Student: The target is a bacterial NADPH-dependent 7-cyano-7-deazaguanine reductase, with this sequence: MAALTPSKTIESFPNPHPDNTYTIQFSTQEFTTLCPLTGQPDFASIHVEYCPGEKCLESKSIKQFLWSFRDEGNFHEDVTNLILNEMVRACQPKWMVVTGHFNARGGIDFIIKARHDAK

The starting minibinder has this one: QSEFDDDFDDFSLVIRVFVDAENYREFFRDQLREFERREGRGRRLRWRIYREDGLSVLEIYDSFF

Co-folded model of the target and the binder:
């Protein structure tokens, strides 16, 4: 079995039930990125919820995509919106919500929620 | 949940599919088939089906071996 590697490429595949309305969620407790000011790791839970249109997000590429931020400096608001925008570009969902829950040092949590609705 | 293989040396995802349909078993079987086809060679796929807030839910644990 090949090891999982980081990648900014998000893959999609044809929705097997395009005429149905249903919801898909992805969640992970293991998201990490770097604080751009201090270089220290920020830890987060990422939750994605979407209603697919013509395409669904491929789960292995989602893992590789989310993992690809671990060695990059990203502000919480920026990375949460970037995740939303890249996933929307990949699958053009009817709607999508990305929620990032970041555990900042000092006991302050930041929750960033970004939403897209198809036009 | 704790009885499943919990290999956490990979980046872990939990995937949930929600549907309100009487034929949810056929729907979920199709979803699982697509998932296995896309992965190409997974070992035993770990999943469960349950009800939540009047919806049927397929939950998939995405791990490698």
């Amino acid at each position: 079995m090949a090891a999982l590697t980081p990648s900014k490429t998000i893959e999609s595949f044809p929705n097997p039930h395009p005429d149905n309305t249903y919801t898909i969620q992805f969640s992970t407790q293991e998201f990490t990125t770097l604080c751009p000011l201090t270089g220290q790791p920020d830890f987060a839970s990422i939750h994605v919820e979407y209603c697919p249109g013509e395409k669904c997000l491929e789960s292995k590429s989602i893992k590789q995509f989310l993992w690809s931020f671990r060695d990059e400096g990203n502000f919480h608001e920026d990375v949460t919106n970037l995740i939303l925008n890249e996933m929307v570009r990949a699958c053009q969902p009817k709607w999508m919500v990305v929620t990032g829950h970041f555990n900042a040092r000092g006991g302050i949590d930041f929750i960033i929620k970004a939403r897209h609705d198809a036009k | 949940q704790s009885e499943f293989d919990d290999d956490f040396d990979d980046f872990s995802l939990v995937i949930r599919v929600f549907v309100d349909a009487e034929n949810y078993r056929e729907f979920f079987r199709d979803q699982l088939r697509e998932f296995e086809r896309r992965e190409g060679r997974g070992r035993r796929l770990r999943w469960r089906i349950y009800r939540e807030d009047g919806l049927s839910v397929l939950e998939i644990y995405d791990s490698f071996f």

Where do they meet?

Tutor: All structures and binding effects here are computed rather than measured, so they may be mistaken. The binder's first strand pairs with a target strand, with V14, R16 and F18 making backbone hydrogen bonds to target S27, Q25 and T23. Its helix lies against target F13, P16, H17 and Y22, while its D62 forms a salt bridge with target K63.

Student: Assume the first candidate has F to Y at position 11 and L to T at position 13. Is binding predicted to drop?

Tutor: Yes, it is. Binder F11, in a loop, originally rests against target T28, E30, K63, L66 and W67, and L13, on the first strand, against target F26, I62 and K63. The mutant has no reliable placement. Small, polar threonine may suit that greasy patch poorly, but neither mutation is tested alone.

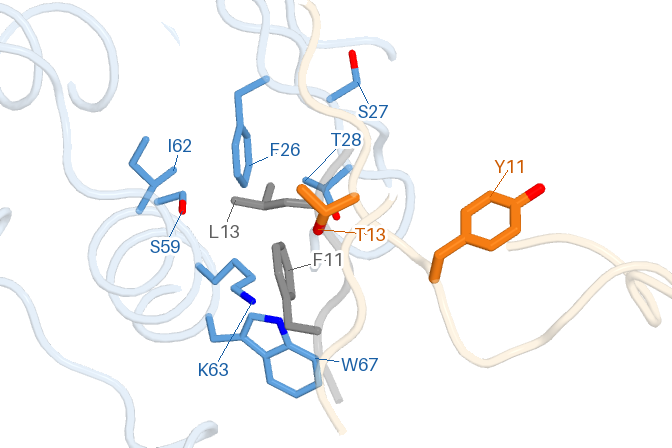
L to T at position 13 and F to Y at position 11 appear near target F26, I62 and W67, with old side chains gray, new ones orange and target residues blue. Here and below, any dashes link polar atoms that lie close in one sampled model; the text counts only contacts that most of the models share.

Student: Give a verdict on D to N at position 10 with S to N at position 56: tighter, looser or the same?

Tutor: About the same, as predicted. Loop position 10 only grazes target E30 either way, and position 56, on the third strand, has no lasting contact. Gains and losses elsewhere may offset each other. The start remains the running best.

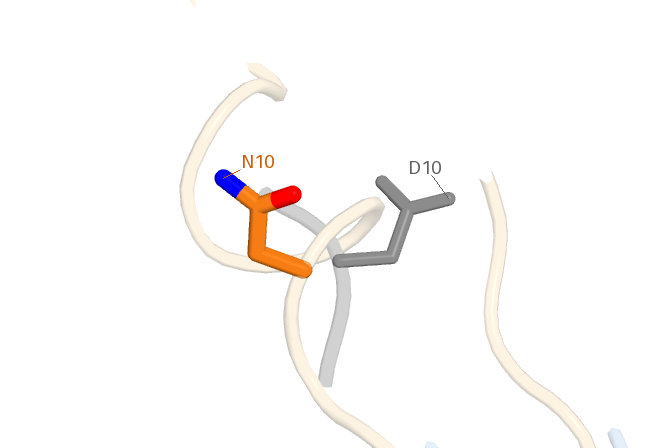
D to N at position 10 is shown, with no target residue near enough to draw.

Student: I need a binder at least as good as the running best. Does S to A at position 12 with R to E at position 41 clear that bar?

Tutor: Yes, it is predicted to match it, though ties are not carried forward. Position 12 hydrogen-bonds to target T28 and E30 through its backbone, which alanine preserves. Loop position 41 gives up only a brush with target A2.

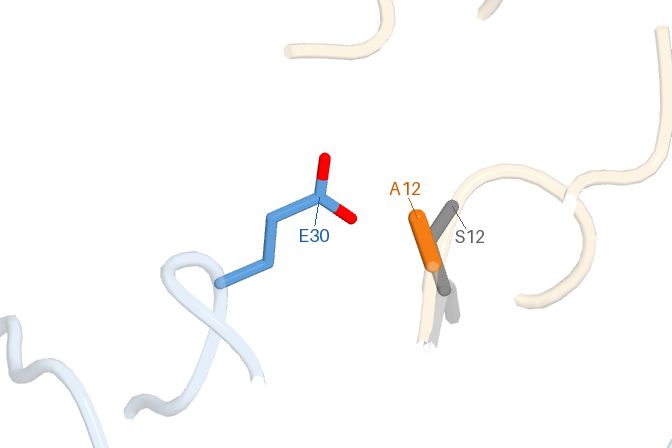
S to A at position 12 is shown beside target E30.

Student: Suppose we introduce L to F at position 13 and R to L at position 16. Does predicted binding fall?

Tutor: Yes, it is expected to fall. The candidate cannot be placed with confidence, so its contacts are unknown. Leucine could still make position 16's backbone bond to target Q25, whereas phenylalanine might crowd target F26 and I62, but that is inference.

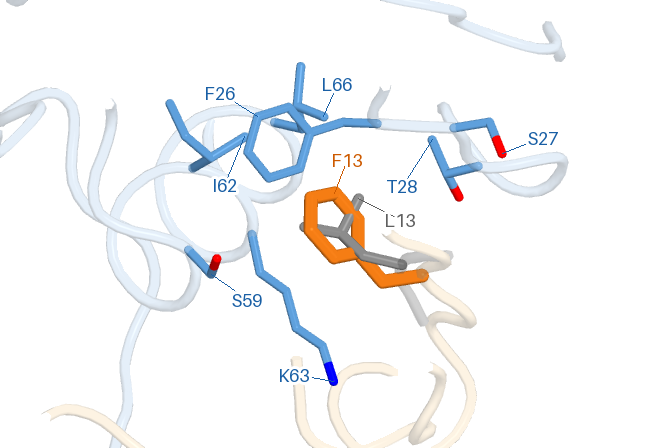
L to F at position 13 is shown among target F26, I62 and K63.

Student: Tighter, looser or the same for I to S at position 15 with E to K at position 39?

Tutor: Far looser in the prediction, with no dependable pose. Binder I15, on the first strand, lightly touches target I24, Q25, F26 and S59, and helix residue E39 hydrogen-bonds to target S59. Serine may remove hydrophobic support for the strand, though lysine could share the blame.

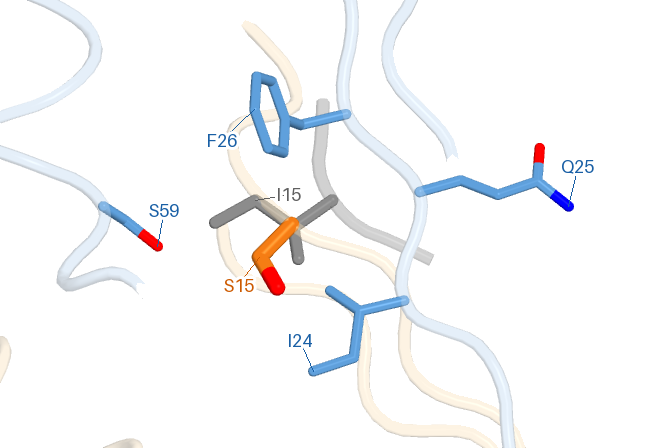
I to S at position 15 is shown with target I24, Q25, F26 and S59.

Student: Does E to A at position 39 with F to Q at position 65 at least equal the running best?

Tutor: Yes, predicted binding is about level. Alanine loses the bond to target S59 but also removes a negative charge near target E58, possibly an even trade. The binder's last residue makes no steady contact in either form.

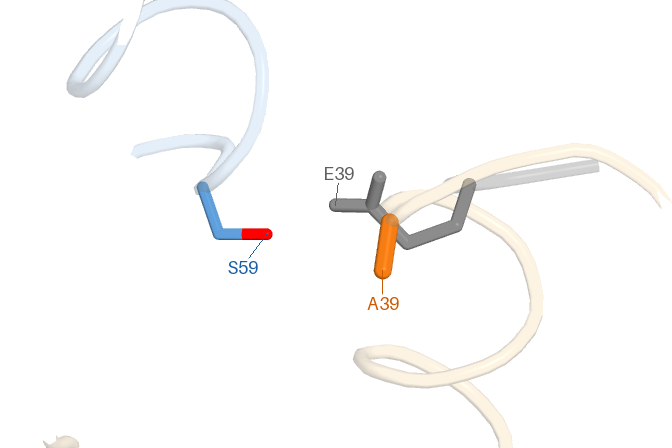
E to A at position 39 is shown near target S59, with the old binder overlaid on the new pose.

Student: Assume F to G at position 11 and F to L at position 18. Is binding predicted to drop?

Tutor: No, it is predicted to stay level. Glycine surrenders the ring's broad packing and merely skims target E30, while leucine keeps position 18's contacts with target T23 and Q25. The ring at 11 seems dispensable here, although new contacts, including binder F35 against target S59, may compensate. We still keep the start.

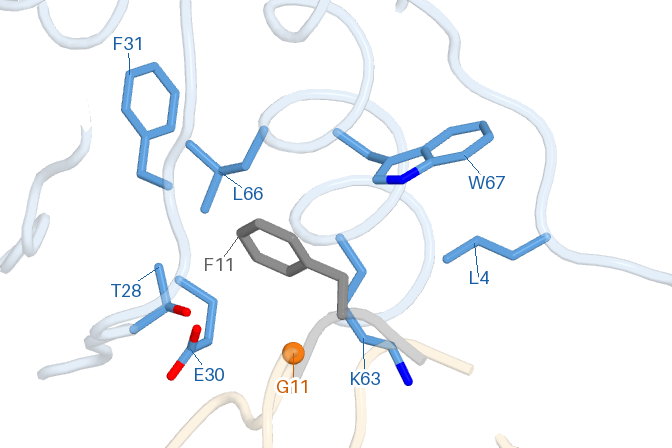
F to G at position 11 is shown with target T28, E30, K63 and W67.

Student: What is the verdict on Q to M at position 31 with S to P at position 63?

Tutor: Tighter, by prediction, and this candidate becomes the running best. On the helix, glutamine hardly reaches target P16, H17 and Y22, whereas methionine settles against them. A flexible, nonpolar side chain plausibly suits those rings. Proline, on the third strand, makes no steady contact here but could affect the backbone, so the credit cannot be divided.

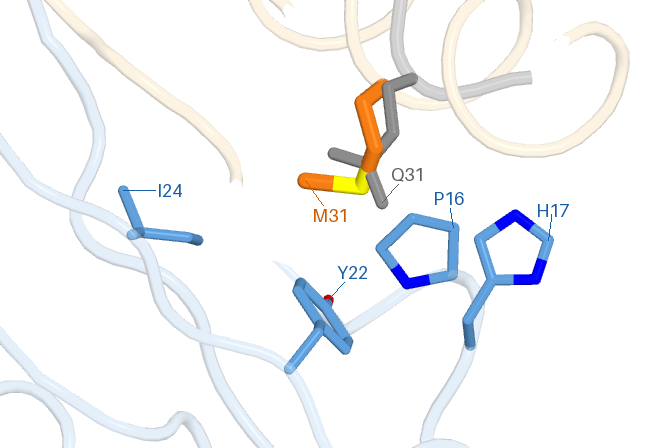
Q to M at position 31 is shown beside target P16, H17 and Y22.

Student: Does adding F to Y at position 18 and F to S at position 27 clear the new bar?

Tutor: No, it is predicted to fall far short. Tyrosine retains the contacts with target T23 and Q25. On the helix, serine keeps target H17 but loses N20 and Y22, and binder M31 leaves target P16. The lost packing is a likely cause, though tyrosine may contribute.

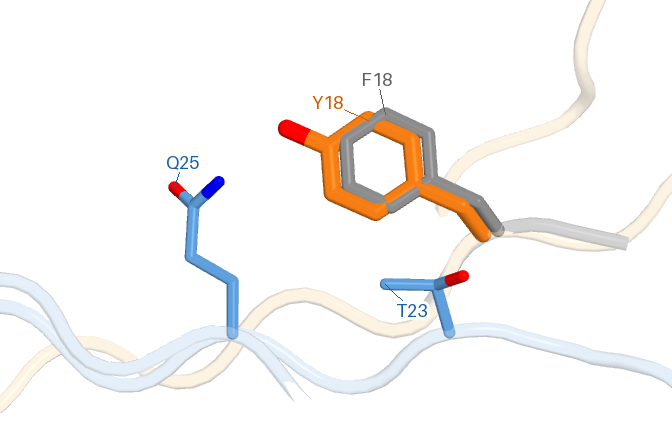
F to Y at position 18 is shown with target T23 and Q25.

Student: With F to K at position 11 and E to M at position 39, is binding expected to weaken?

Tutor: Yes, it is. Lysine loses the ring's packing, and binder S12 loses its bond to target E30, although methionine now leans on target S59. The glycine candidate tolerates similar losses, so these contacts alone do not explain the drop.

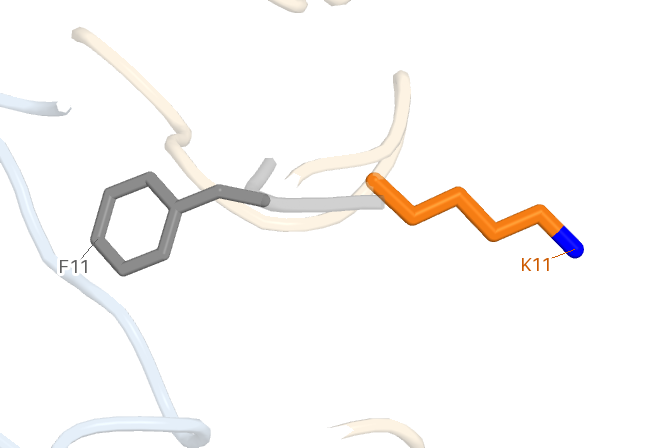
F to K at position 11 is shown with the old binder overlaid on the new pose and no target residue near enough to draw.

Student: Tighter, looser or the same for L to I at position 13 with R to K at position 38?

Tutor: Much the same predicted binding. Isoleucine keeps target F26 while losing S59 and K63. On the helix, lysine stays against target E58 and trades packing on target F13 for a salt bridge to target E11. Both mutations conserve the side chain's character, which may be why they are tolerated.

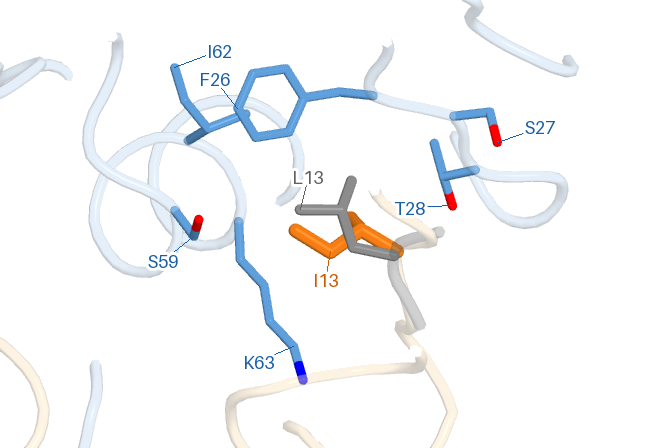
L to I at position 13 is shown among target F26, S59 and K63.

Student: Is a candidate with S to L at position 12 and R to F at position 16 as good as the running best?

Tutor: No, it falls short in the prediction. Both strand positions keep their backbone bonds, and phenylalanine even adds packing against target Q25. The contacts leave this result unexplained.

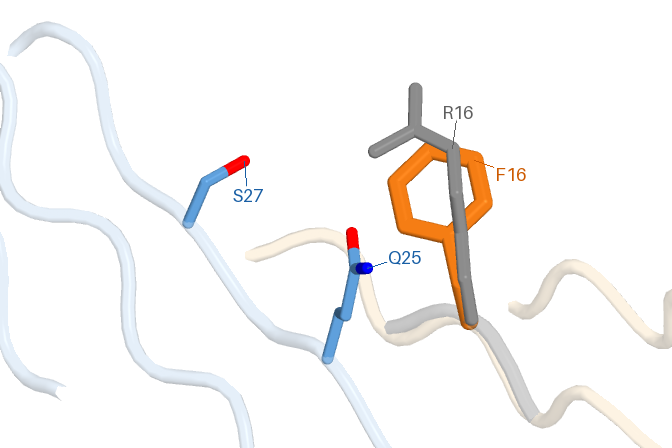
R to F at position 16 is shown beside target Q25 and S27.

Student: Assume V to Y at position 14 and V to E at position 17. Is a drop predicted?

Tutor: Yes, a large one. Tyrosine preserves the backbone bond to target S27. Binder V17 nestles against target Y22 and I24, and glutamate keeps only I24. Placing a charge on that hydrophobic surface is probably costly, though the tyrosine's effect cannot be separated.

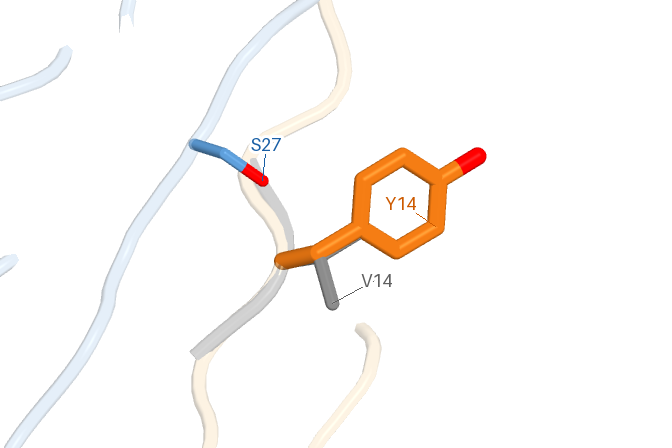
V to Y at position 14 is shown next to target S27.

Student: Your verdict on F to M at position 27 with D to W at position 62?

Tutor: Looser, as modelled. Methionine still meets target H17, N20 and Y22, but binder M31 slips off target P16 and H17. On the third strand, tryptophan forfeits the salt bridge to target K63 and only brushes target S59. Either loss could matter.

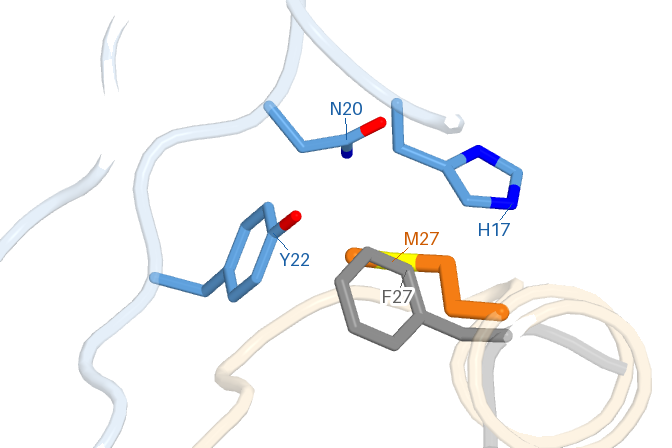
F to M at position 27 is shown with target H17, N20 and Y22.

Student: Does F to Y at position 18 with E to K at position 39 meet the bar?

Tutor: No, predicted binding is weaker. Tyrosine keeps its backbone bond to target T23 but stops packing against it, and lysine loses glutamate's faint contact with target S59 and K60. Each mutation also occurs in another losing candidate, so both are suspect.

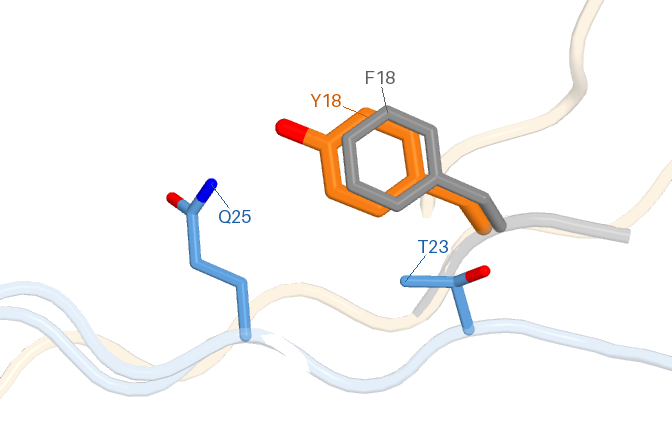
F to Y at position 18 is shown alongside target T23 and Q25.

Student: Suppose D to Y at position 7 and V to L at position 14. Should binding drop?

Tutor: No, it is predicted to hold steady. Loop position 7 loses its contact with target W67, while leucine maintains the bond to target S27, which uses only backbone atoms. The running best stays unchanged.

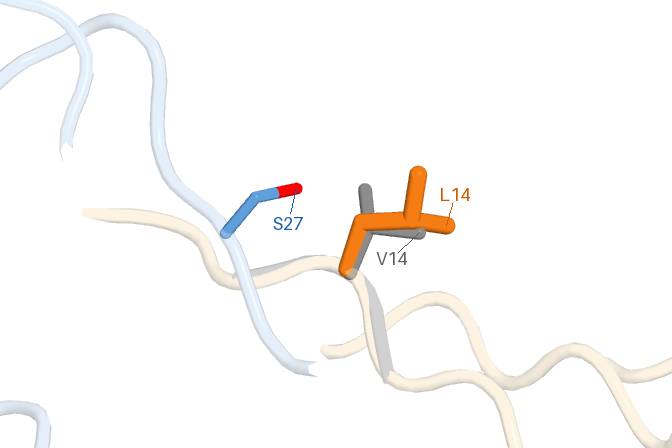
V to L at position 14 is shown beside target S27.

Student: Tighter, looser or the same for D to E at position 10 with F to Y at position 35?

Tutor: Tighter in the prediction, so both mutations join the running best. Glutamate loses a marginal contact with target E30. On the helix, tyrosine sits against target F13 and S59 just as phenylalanine does, and binder F64 gains contact with target L4. The hydroxyl might suit this partly polar spot, but the contacts do not establish why the pair helps.

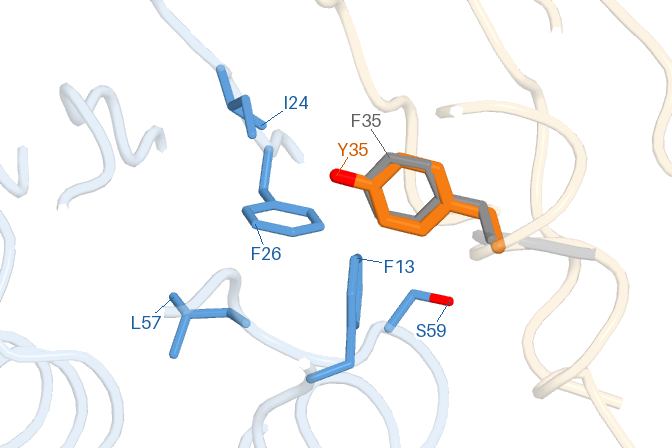
F to Y at position 35 is shown among target F13, I24, F26 and S59.

Student: Which design comes out best overall?

Tutor: The one carrying D to E at position 10, Q to M at position 31, F to Y at position 35 and S to P at position 63: QSEFDDDFDEFSLVIRVFVDAENYREFFRDMLREYERREGRGRRLRWRIYREDGLSVLEIYDPFF

It is predicted to bind far better than the start, with moderate confidence in the modelled interface.

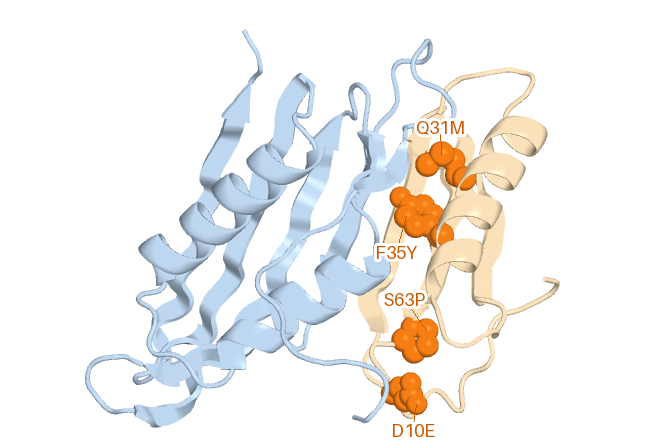
The whole final complex shows the target in pale blue, the binder in pale orange and side chains that differ from the start as orange spheres.

Student: So what does this target want from a binder?

Tutor: The predictions favor a strand paired with target T23, Q25 and S27 through the backbone of binder positions 18, 16 and 14. Hydrophobic side chains accompany it: leucine or isoleucine at 13, isoleucine at 15, valine at 17, and phenylalanine or leucine at 18. On the helix they favor F27 and M31 around target Y22, and Y35 against target F13 and S59, with binder D62 supplying a negative charge for target K63. The gains with M31 and Y35 come together with binder P63 and E10, respectively.

They disfavor candidates with polar residues at 13, 15 or 17, a ring at 13, tyrosine at 18, lysine at 39, or the tested replacements for binder R16, F27 and D62. Because the mutations come in pairs, each of these preferences remains an inference.